# Designing a minibinder against bacterial single-stranded DNA-binding protein

Target, bacterial single-stranded DNA-binding protein: MLNKAMLIGRLGAAPEIRYTQSGIPVATFQIATNERWTNKDGGKEERTEWHRIVVWNQLAEICEKHLNKGKLVYIEGPIRTREYQDKEGNTKRITEVVARNMQMLDRAGDGRKEEVPPPAEDDIPF

Starting minibinder: GEEILSEEEIEELVKEKYKEMEENGSNQVVIELESGGNLIARVIEAENKKELREKIEEFVEELRRR

The two are predicted to dock like this:
């Protein structure tokens, strides 16, 4: 069986790093991917999809150290869906990619694209 | 292709990372390499030093082919 997502996108903001009660680092960030096409009427369409990336242990610290808003990255890892309760006690689901492979794709001197801020998220533990 | 690491550098990396795995009691380690000025960081899982070396060599060879 296989569970692997492969994404190339730009960070909407610098990673946030946190530590579990046992001291394990976890970093989170979102990356945007864009799709553009021409519809049947000849009009141009664009869709932006945001992906929540979770990174554990030493890789979390590497991401926090080297990644910032606007960086172009390749992210690879399994998709996970988990539940949490929001401030009002409602059960919510969040889909994440747990990164196992990260590759920076920008070169020195590469122009930075303007970004749209990522969607706001509810309070999520950790 | 780009060289990435020499055979001597690969041997040193394997020794360093395997020692780290032993000290942490873990079968996983993060390998950082640079290719074309870009950082690549990958979680590699290995049960022994031979397997770790093989996976690091494969990773290096993958980057050389780019």
């Amino acid at each position: 069986m296989l569970n692997k997502a492969m994404l190339i996108g730009r960070l909407g903001a610098a990673p946030e790093i946190r530590y579990t009660q046992s001291g394990i680092p976890v970093a989170t960030f979102q990356i945007a991917t864009n799709e553009r096409w021409t519809n049947k009427d000849g009009g141009k369409e664009e869709r932006t999809e945001w992906h929540r990336i979770v990174v554990w242990n030493q890789l979390a610290e590497i991401c926090e150290k080297h990644l910032n808003k606007g960086k172009l990255v390749y992210i690879e890892g399994p998709i996970r869906t988990r539940e949490y309760q929001d401030k009002e006690g409602n059960t919510k689901r969040i889909t994440e990619v747990v990164a196992r492979n990260m590759q920076m794709l920008d070169r020195a001197g590469d122009g930075r694209k303007e970004e749209v801020p990522p969607p706001a998220e509810d309070d999520i533990p950790f | 292709g780009e060289e990435i690491l020499s055979e001597e550098e690969i041997e040193e990396l394997v020794k360093e990372k395997y020692k780290e795995m032993e000290e942490n009691g873990s079968n996983q380690v993060v390998i950082e390499l640079e290719s074309g000025g870009n950082l690549i960081a990958r979680v590699i899982e290995a049960e022994n030093k031979k397997e770790l070396r093989e996976k690091i060599e494969e990773f290096v060879e993958e980057l050389r082919r780019r």

All structures and binding outcomes here are computed predictions, not measurements.

## Trial 1: I40A

The swap I40A, in the binder's second strand, is predicted to strengthen binding. Alanine touches the target's Gln103 just as isoleucine did, so the extra bulk seems unnecessary. Nearby, binder Asn38 moves its hydrogen bond from the backbone of target Met104 to that of Asp106. This design becomes the running best.

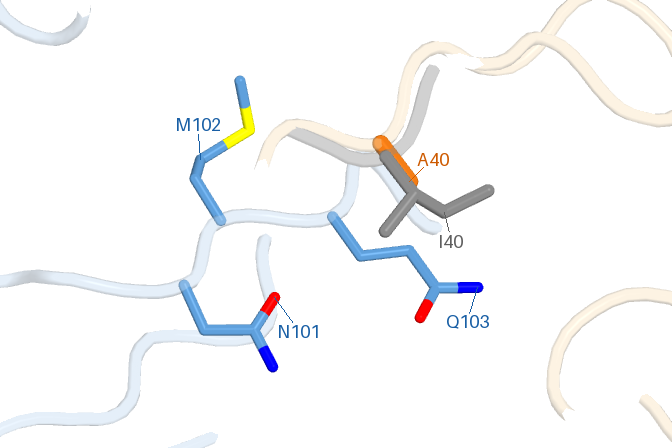
I40A near target Asn101, Met102 and Gln103, with the old side chain gray, the new one orange and target residues blue. In every panel, a dashed line is a polar contact in that particular model; the text goes by what most predictions agree on, which may be fewer bonds.

## Trial 2: N38R

With N38R, also in the second strand, predicted binding is essentially unchanged. Arginine still lies against target Met104 and Leu105, but loses the hydrogen bond to Asp106 and brings its positive charge close to Arg107. Added contact with that residue may offset the repulsion. Asn38 stays.

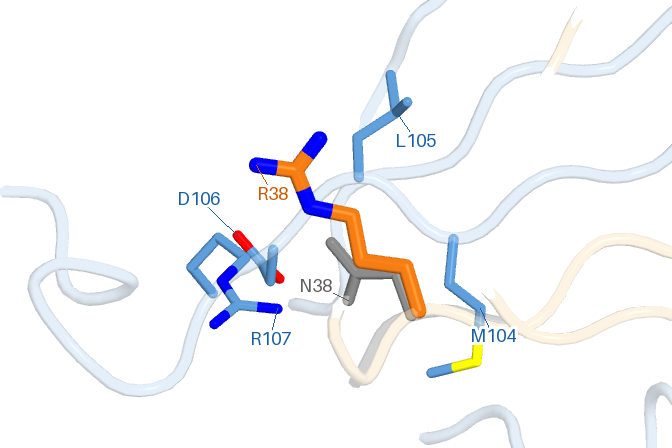
N38R beside target Met104, Leu105, Asp106 and Arg107.

## Trial 3: A40M

A40M is predicted to diminish binding. Methionine meets target Gln103, as alanine does, and finds no new partner. Together with the isoleucine result, this suggests there is little room for a large side chain here. Ala40 remains.

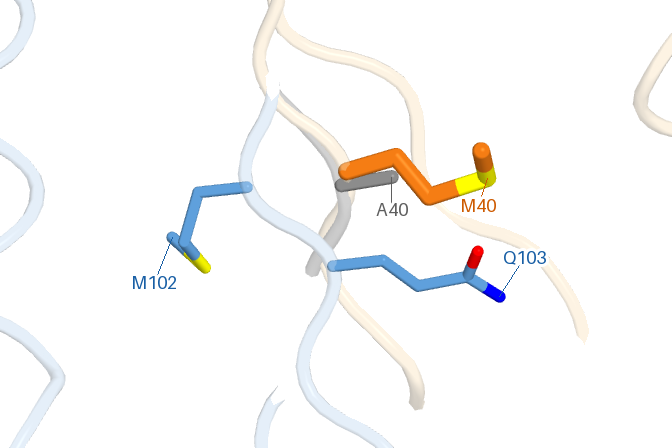
A40M beside target Met102 and Gln103.

## Trial 4: Q28E

Predicted binding is stronger with Q28E, in the binder's first strand. Glutamine had no lasting contact with the target, whereas the similarly sized but negative glutamate forms a salt bridge with target Arg100. That pairing probably outweighs the loss of binder Arg66's hydrogen bond to target Gln103. Glu28 joins the running best.

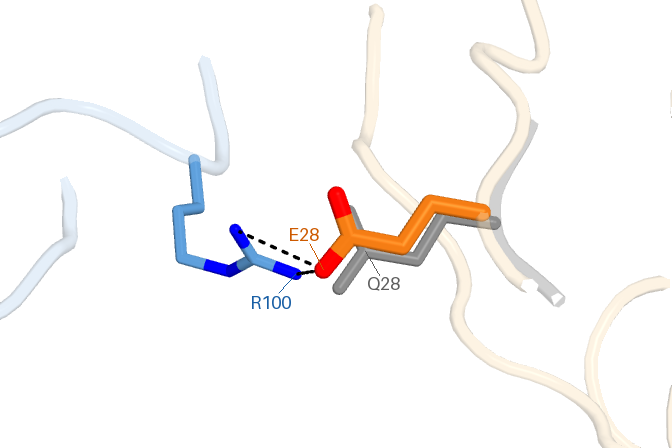
Q28E with target Arg100.

## Trial 5: E20A and V30Q

Together, E20A and V30Q are predicted to weaken binding greatly. Glu20, in the binder's first helix, only grazed target Gln58, and alanine loses that contact. Val30, in the first strand, rested against the target helix at Gln58, Leu59 and Ile62. Glutamine hydrogen-bonds to the Leu59 backbone but leaves Ile62, while binder Val43 loses Leu59.

A polar group on this largely hydrophobic patch is a plausible cause, though the swaps are not tested separately. Neither is kept.

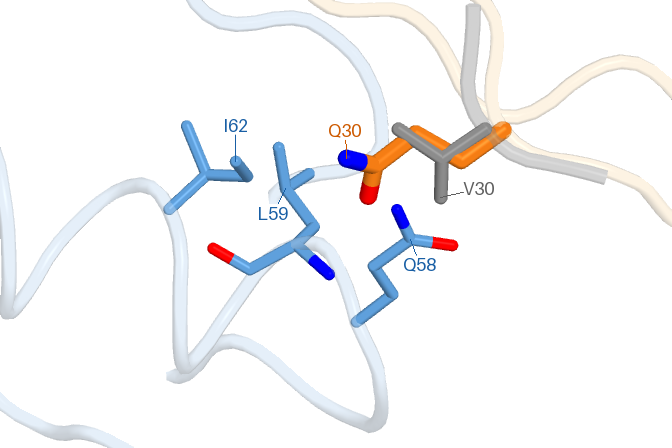
V30Q against target Gln58, Leu59 and Ile62.

## Trial 6: E16R

E16R leaves predicted binding about the same. Neither side chain makes steady contact with the target from this spot on the first helix, which likely explains why reversing the charge matters so little. Binder Arg66 regains its hydrogen bond to target Gln103, but the running best stands.

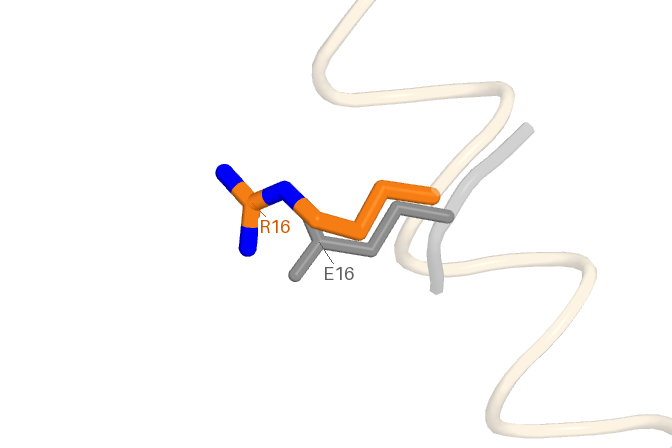
E16R, with no target residue near enough to draw.

## Trial 7: E28R and A41Q

The design carrying E28R and A41Q is predicted to bind far worse. It has no reliable modelled placement on the target, so its contacts cannot be read. Arginine would face target Arg100 with a like charge in place of the salt bridge. Glutamine adds bulk where the binder's second strand hydrogen-bonds to the backbone of target Met102. Either could be responsible, and both are dropped.

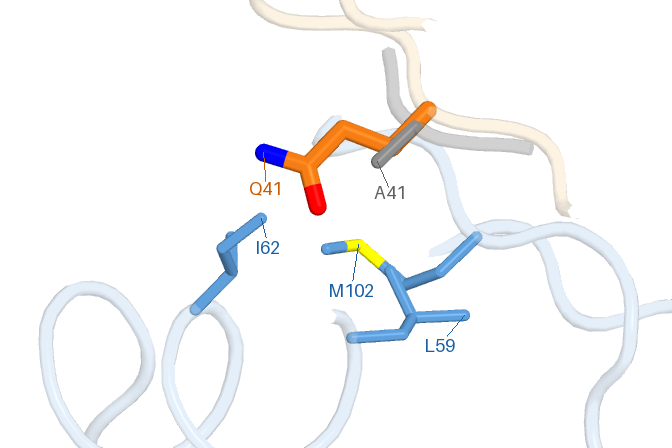
A41Q near target Leu59, Ile62 and Met102.

## Trial 8: L39W

L39W, in the second strand, is predicted to weaken binding. Tryptophan keeps leucine's backbone hydrogen bond with target Met104 and its contact with His66, and now also leans on Met104. However, binder Val30 loses target Ile62, Asn38 loses Leu105, and Val43 loses Leu59. The large ring may unsettle its neighbours more than new contacts elsewhere can repay. Leu39 is retained.

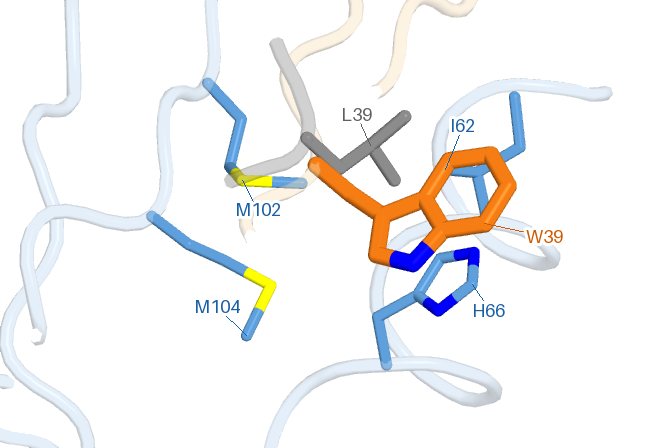
L39W among target Ile62, His66, Met102 and Met104.

## Trial 9: E28D and L39F

Predicted binding is weaker with E28D and L39F combined. The shorter aspartate still pairs with target Arg100, as binder Glu45 now does too. Phenylalanine reaches beyond His66 to target Ile62, Met102 and Met104, but binder Asn38 loses its hold on Met104, Leu105 and Asp106. This echoes the disturbance seen with tryptophan, although aspartate may share the blame. The running best is unchanged.

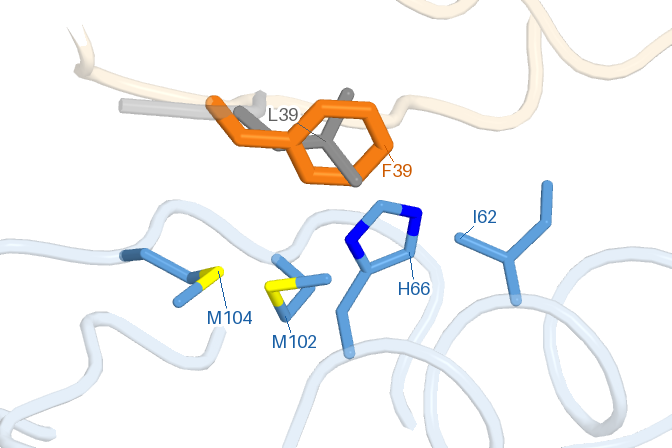
L39F among target Ile62, His66, Met102 and Met104.

## Trial 10: A41R

A41R is predicted to diminish binding sharply, leaving the binder without a trustworthy modelled position. Ala41 pairs with the backbone of target Met102, close to the target helix. A long, charged side chain probably cannot fit there without prying the strands apart, which would also be consistent with the earlier design containing glutamine. Alanine stays.

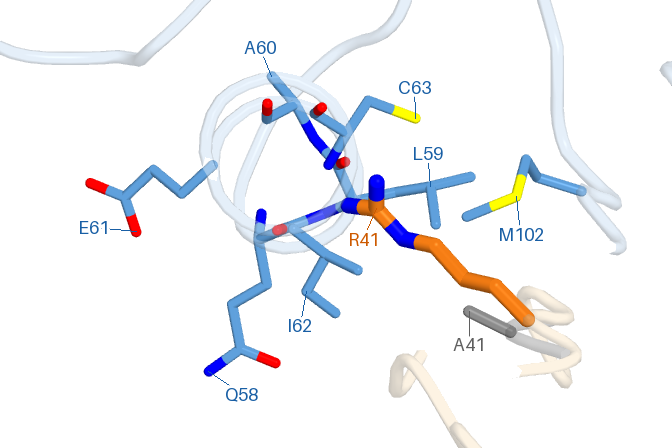
A41R laid onto the earlier design's pose, near target Gln58, Leu59, Ile62 and Met102.

## Trial 11: V30I and A40G

With V30I and A40G, the design is predicted to bind worse. Isoleucine keeps valine's contacts with target Gln58 and Leu59 but misses Ile62, and binder Val43 loses Leu59. Glycine only brushes target Met102 and Gln103, where alanine sat against Gln103, and its flexibility may loosen the strand. The effects cannot be separated, and both swaps are discarded.

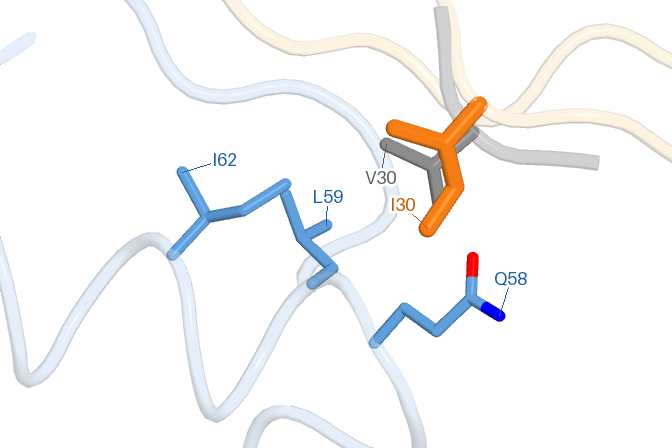
V30I against target Gln58, Leu59 and Ile62.

## Trial 12: N38M

N38M makes no clear difference to predicted binding. Methionine gives up the hydrogen bond to target Asp106 and shifts from Met104 to lie along the loop of Leu105, Asp106 and Arg107. Binder Leu39 picks up Met104, while Val30 loses target Ile62. Gains and losses appear to balance, so Asn38 is kept.

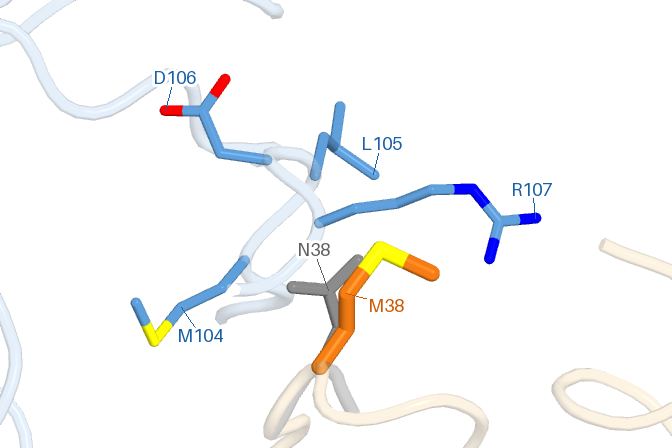
N38M beside target Met104, Leu105, Asp106 and Arg107.

## Trial 13: N38M and A40I

Pairing N38M with A40I is predicted to weaken binding. Met38 touches target Met104 and Leu105 without asparagine's hydrogen bond, and Ile40 meets Gln103 as alanine did. Because N38M alone was neutral, isoleucine is the likely cause, in agreement with the first trial. Neither swap is carried forward.

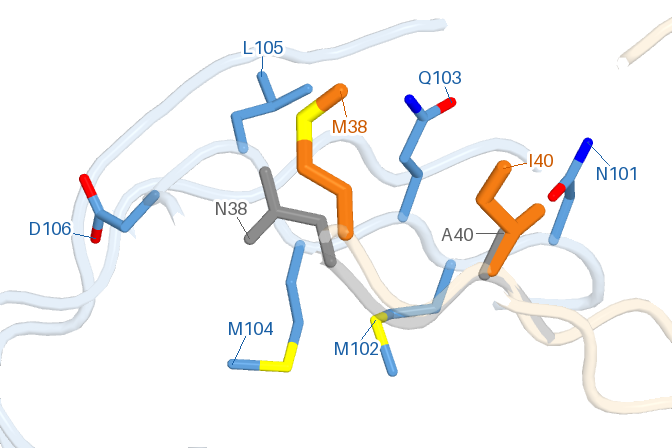
N38M and A40I along the target stretch from Asn101 to Asp106.

## Trial 14: E28I

Predicted binding is much weaker after E28I. Isoleucine cannot form the salt bridge with target Arg100 and finds no other steady partner. A new hydrogen bond from binder Arg42 to target Asn101 does not compensate. The original glutamine also lacked the bridge, so contacts may not explain the full size of the drop. Glu28 remains.

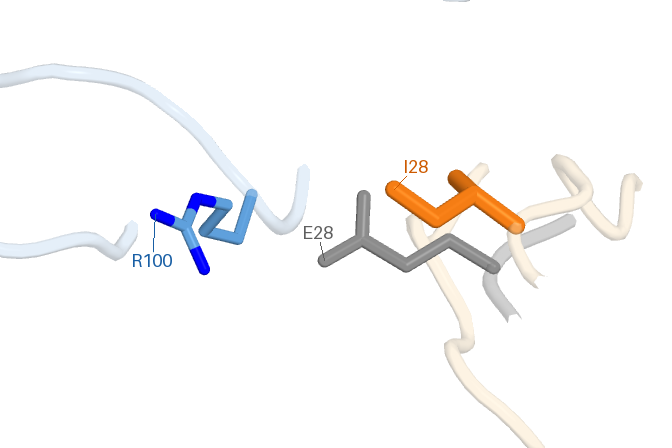
E28I with target Arg100.

## Trial 15: N38L and R66Q

N38L and R66Q together are predicted to boost binding. Leucine trades asparagine's hydrogen bond for close contact with target Asp106 while keeping Met104 and Leu105, and binder Leu39 gains Met104. At the binder's C-terminus, Gln66 hydrogen-bonds to target Gln103, where arginine had no steady contact in the running best. Better hydrophobic fit, the hydrogen bond or both may account for the gain. Both swaps enter the running best.

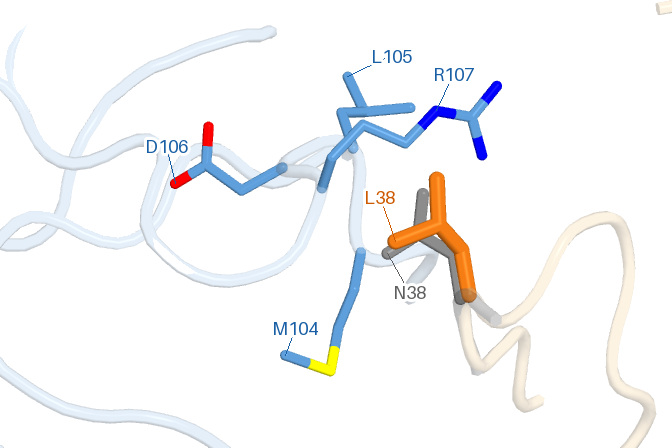
N38L beside target Met104, Leu105, Asp106 and Arg107.

## Trial 16: L63A

L63A, in the binder's second helix, is predicted to diminish binding. Leucine only skimmed target Gln103, and alanine does not reach it. Binder Leu38 also loses target Met104, suggesting that Leu63 helps indirectly by supporting the binding strand. Leucine is kept.

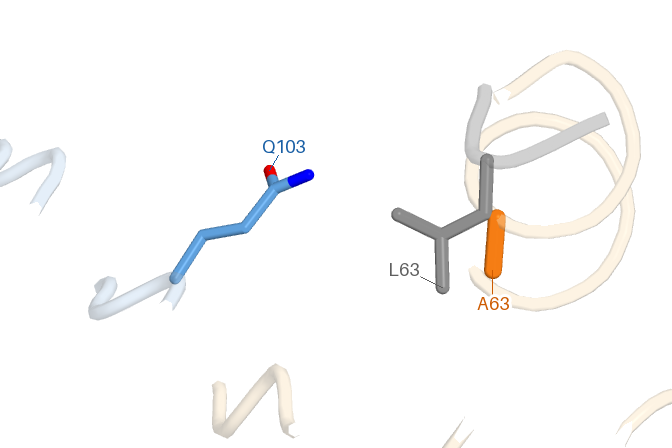
L63A near target Gln103.

## The final design

The best design overall comes from trial 15. It carries Q28E, N38L, I40A and R66Q, and is predicted to bind far better than the start, with a confidently modelled interface.

Final minibinder: GEEILSEEEIEELVKEKYKEMEENGSNEVVIELESGGLLAARVIEAENKKELREKIEEFVEELRRQ

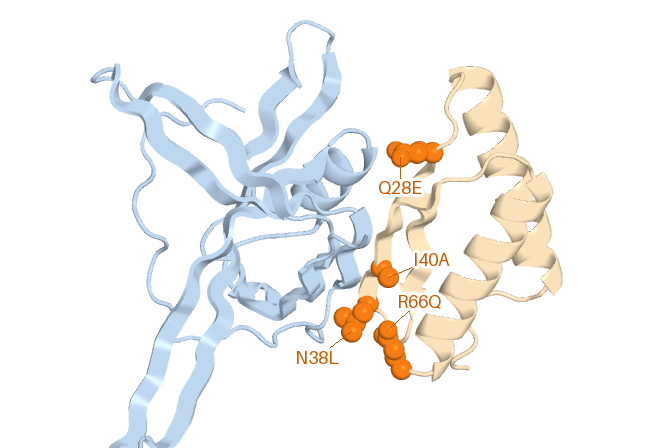
The final complex, with the target pale blue, the binder pale orange and side chains that differ from the start as orange spheres.

## What this target wants from a binder

The predictions favor a binder strand that runs along the target's, with backbone hydrogen bonds from binder Leu39, Ala41 and Val43 to target Met104, Met102 and Arg100. Alanine is preferred at binder positions 40 and 41. Modest hydrophobic side chains at Val30, Leu39 and Val43 cover the target helix at Leu59, Ile62 and His66, and Leu63 appears to give support.

At the edges, the predictions favor a negative charge at binder position 28, facing target Arg100. Position 38 tolerates varied side chains and does best as leucine, in combination with Gln66 reaching target Gln103.

They disfavor bulk at binder positions 40 and 41, loss of the acid at 28, and aromatic rings at 39. Glutamine or isoleucine at 30 and glycine at 40 also look unpromising, though each appears only alongside another swap.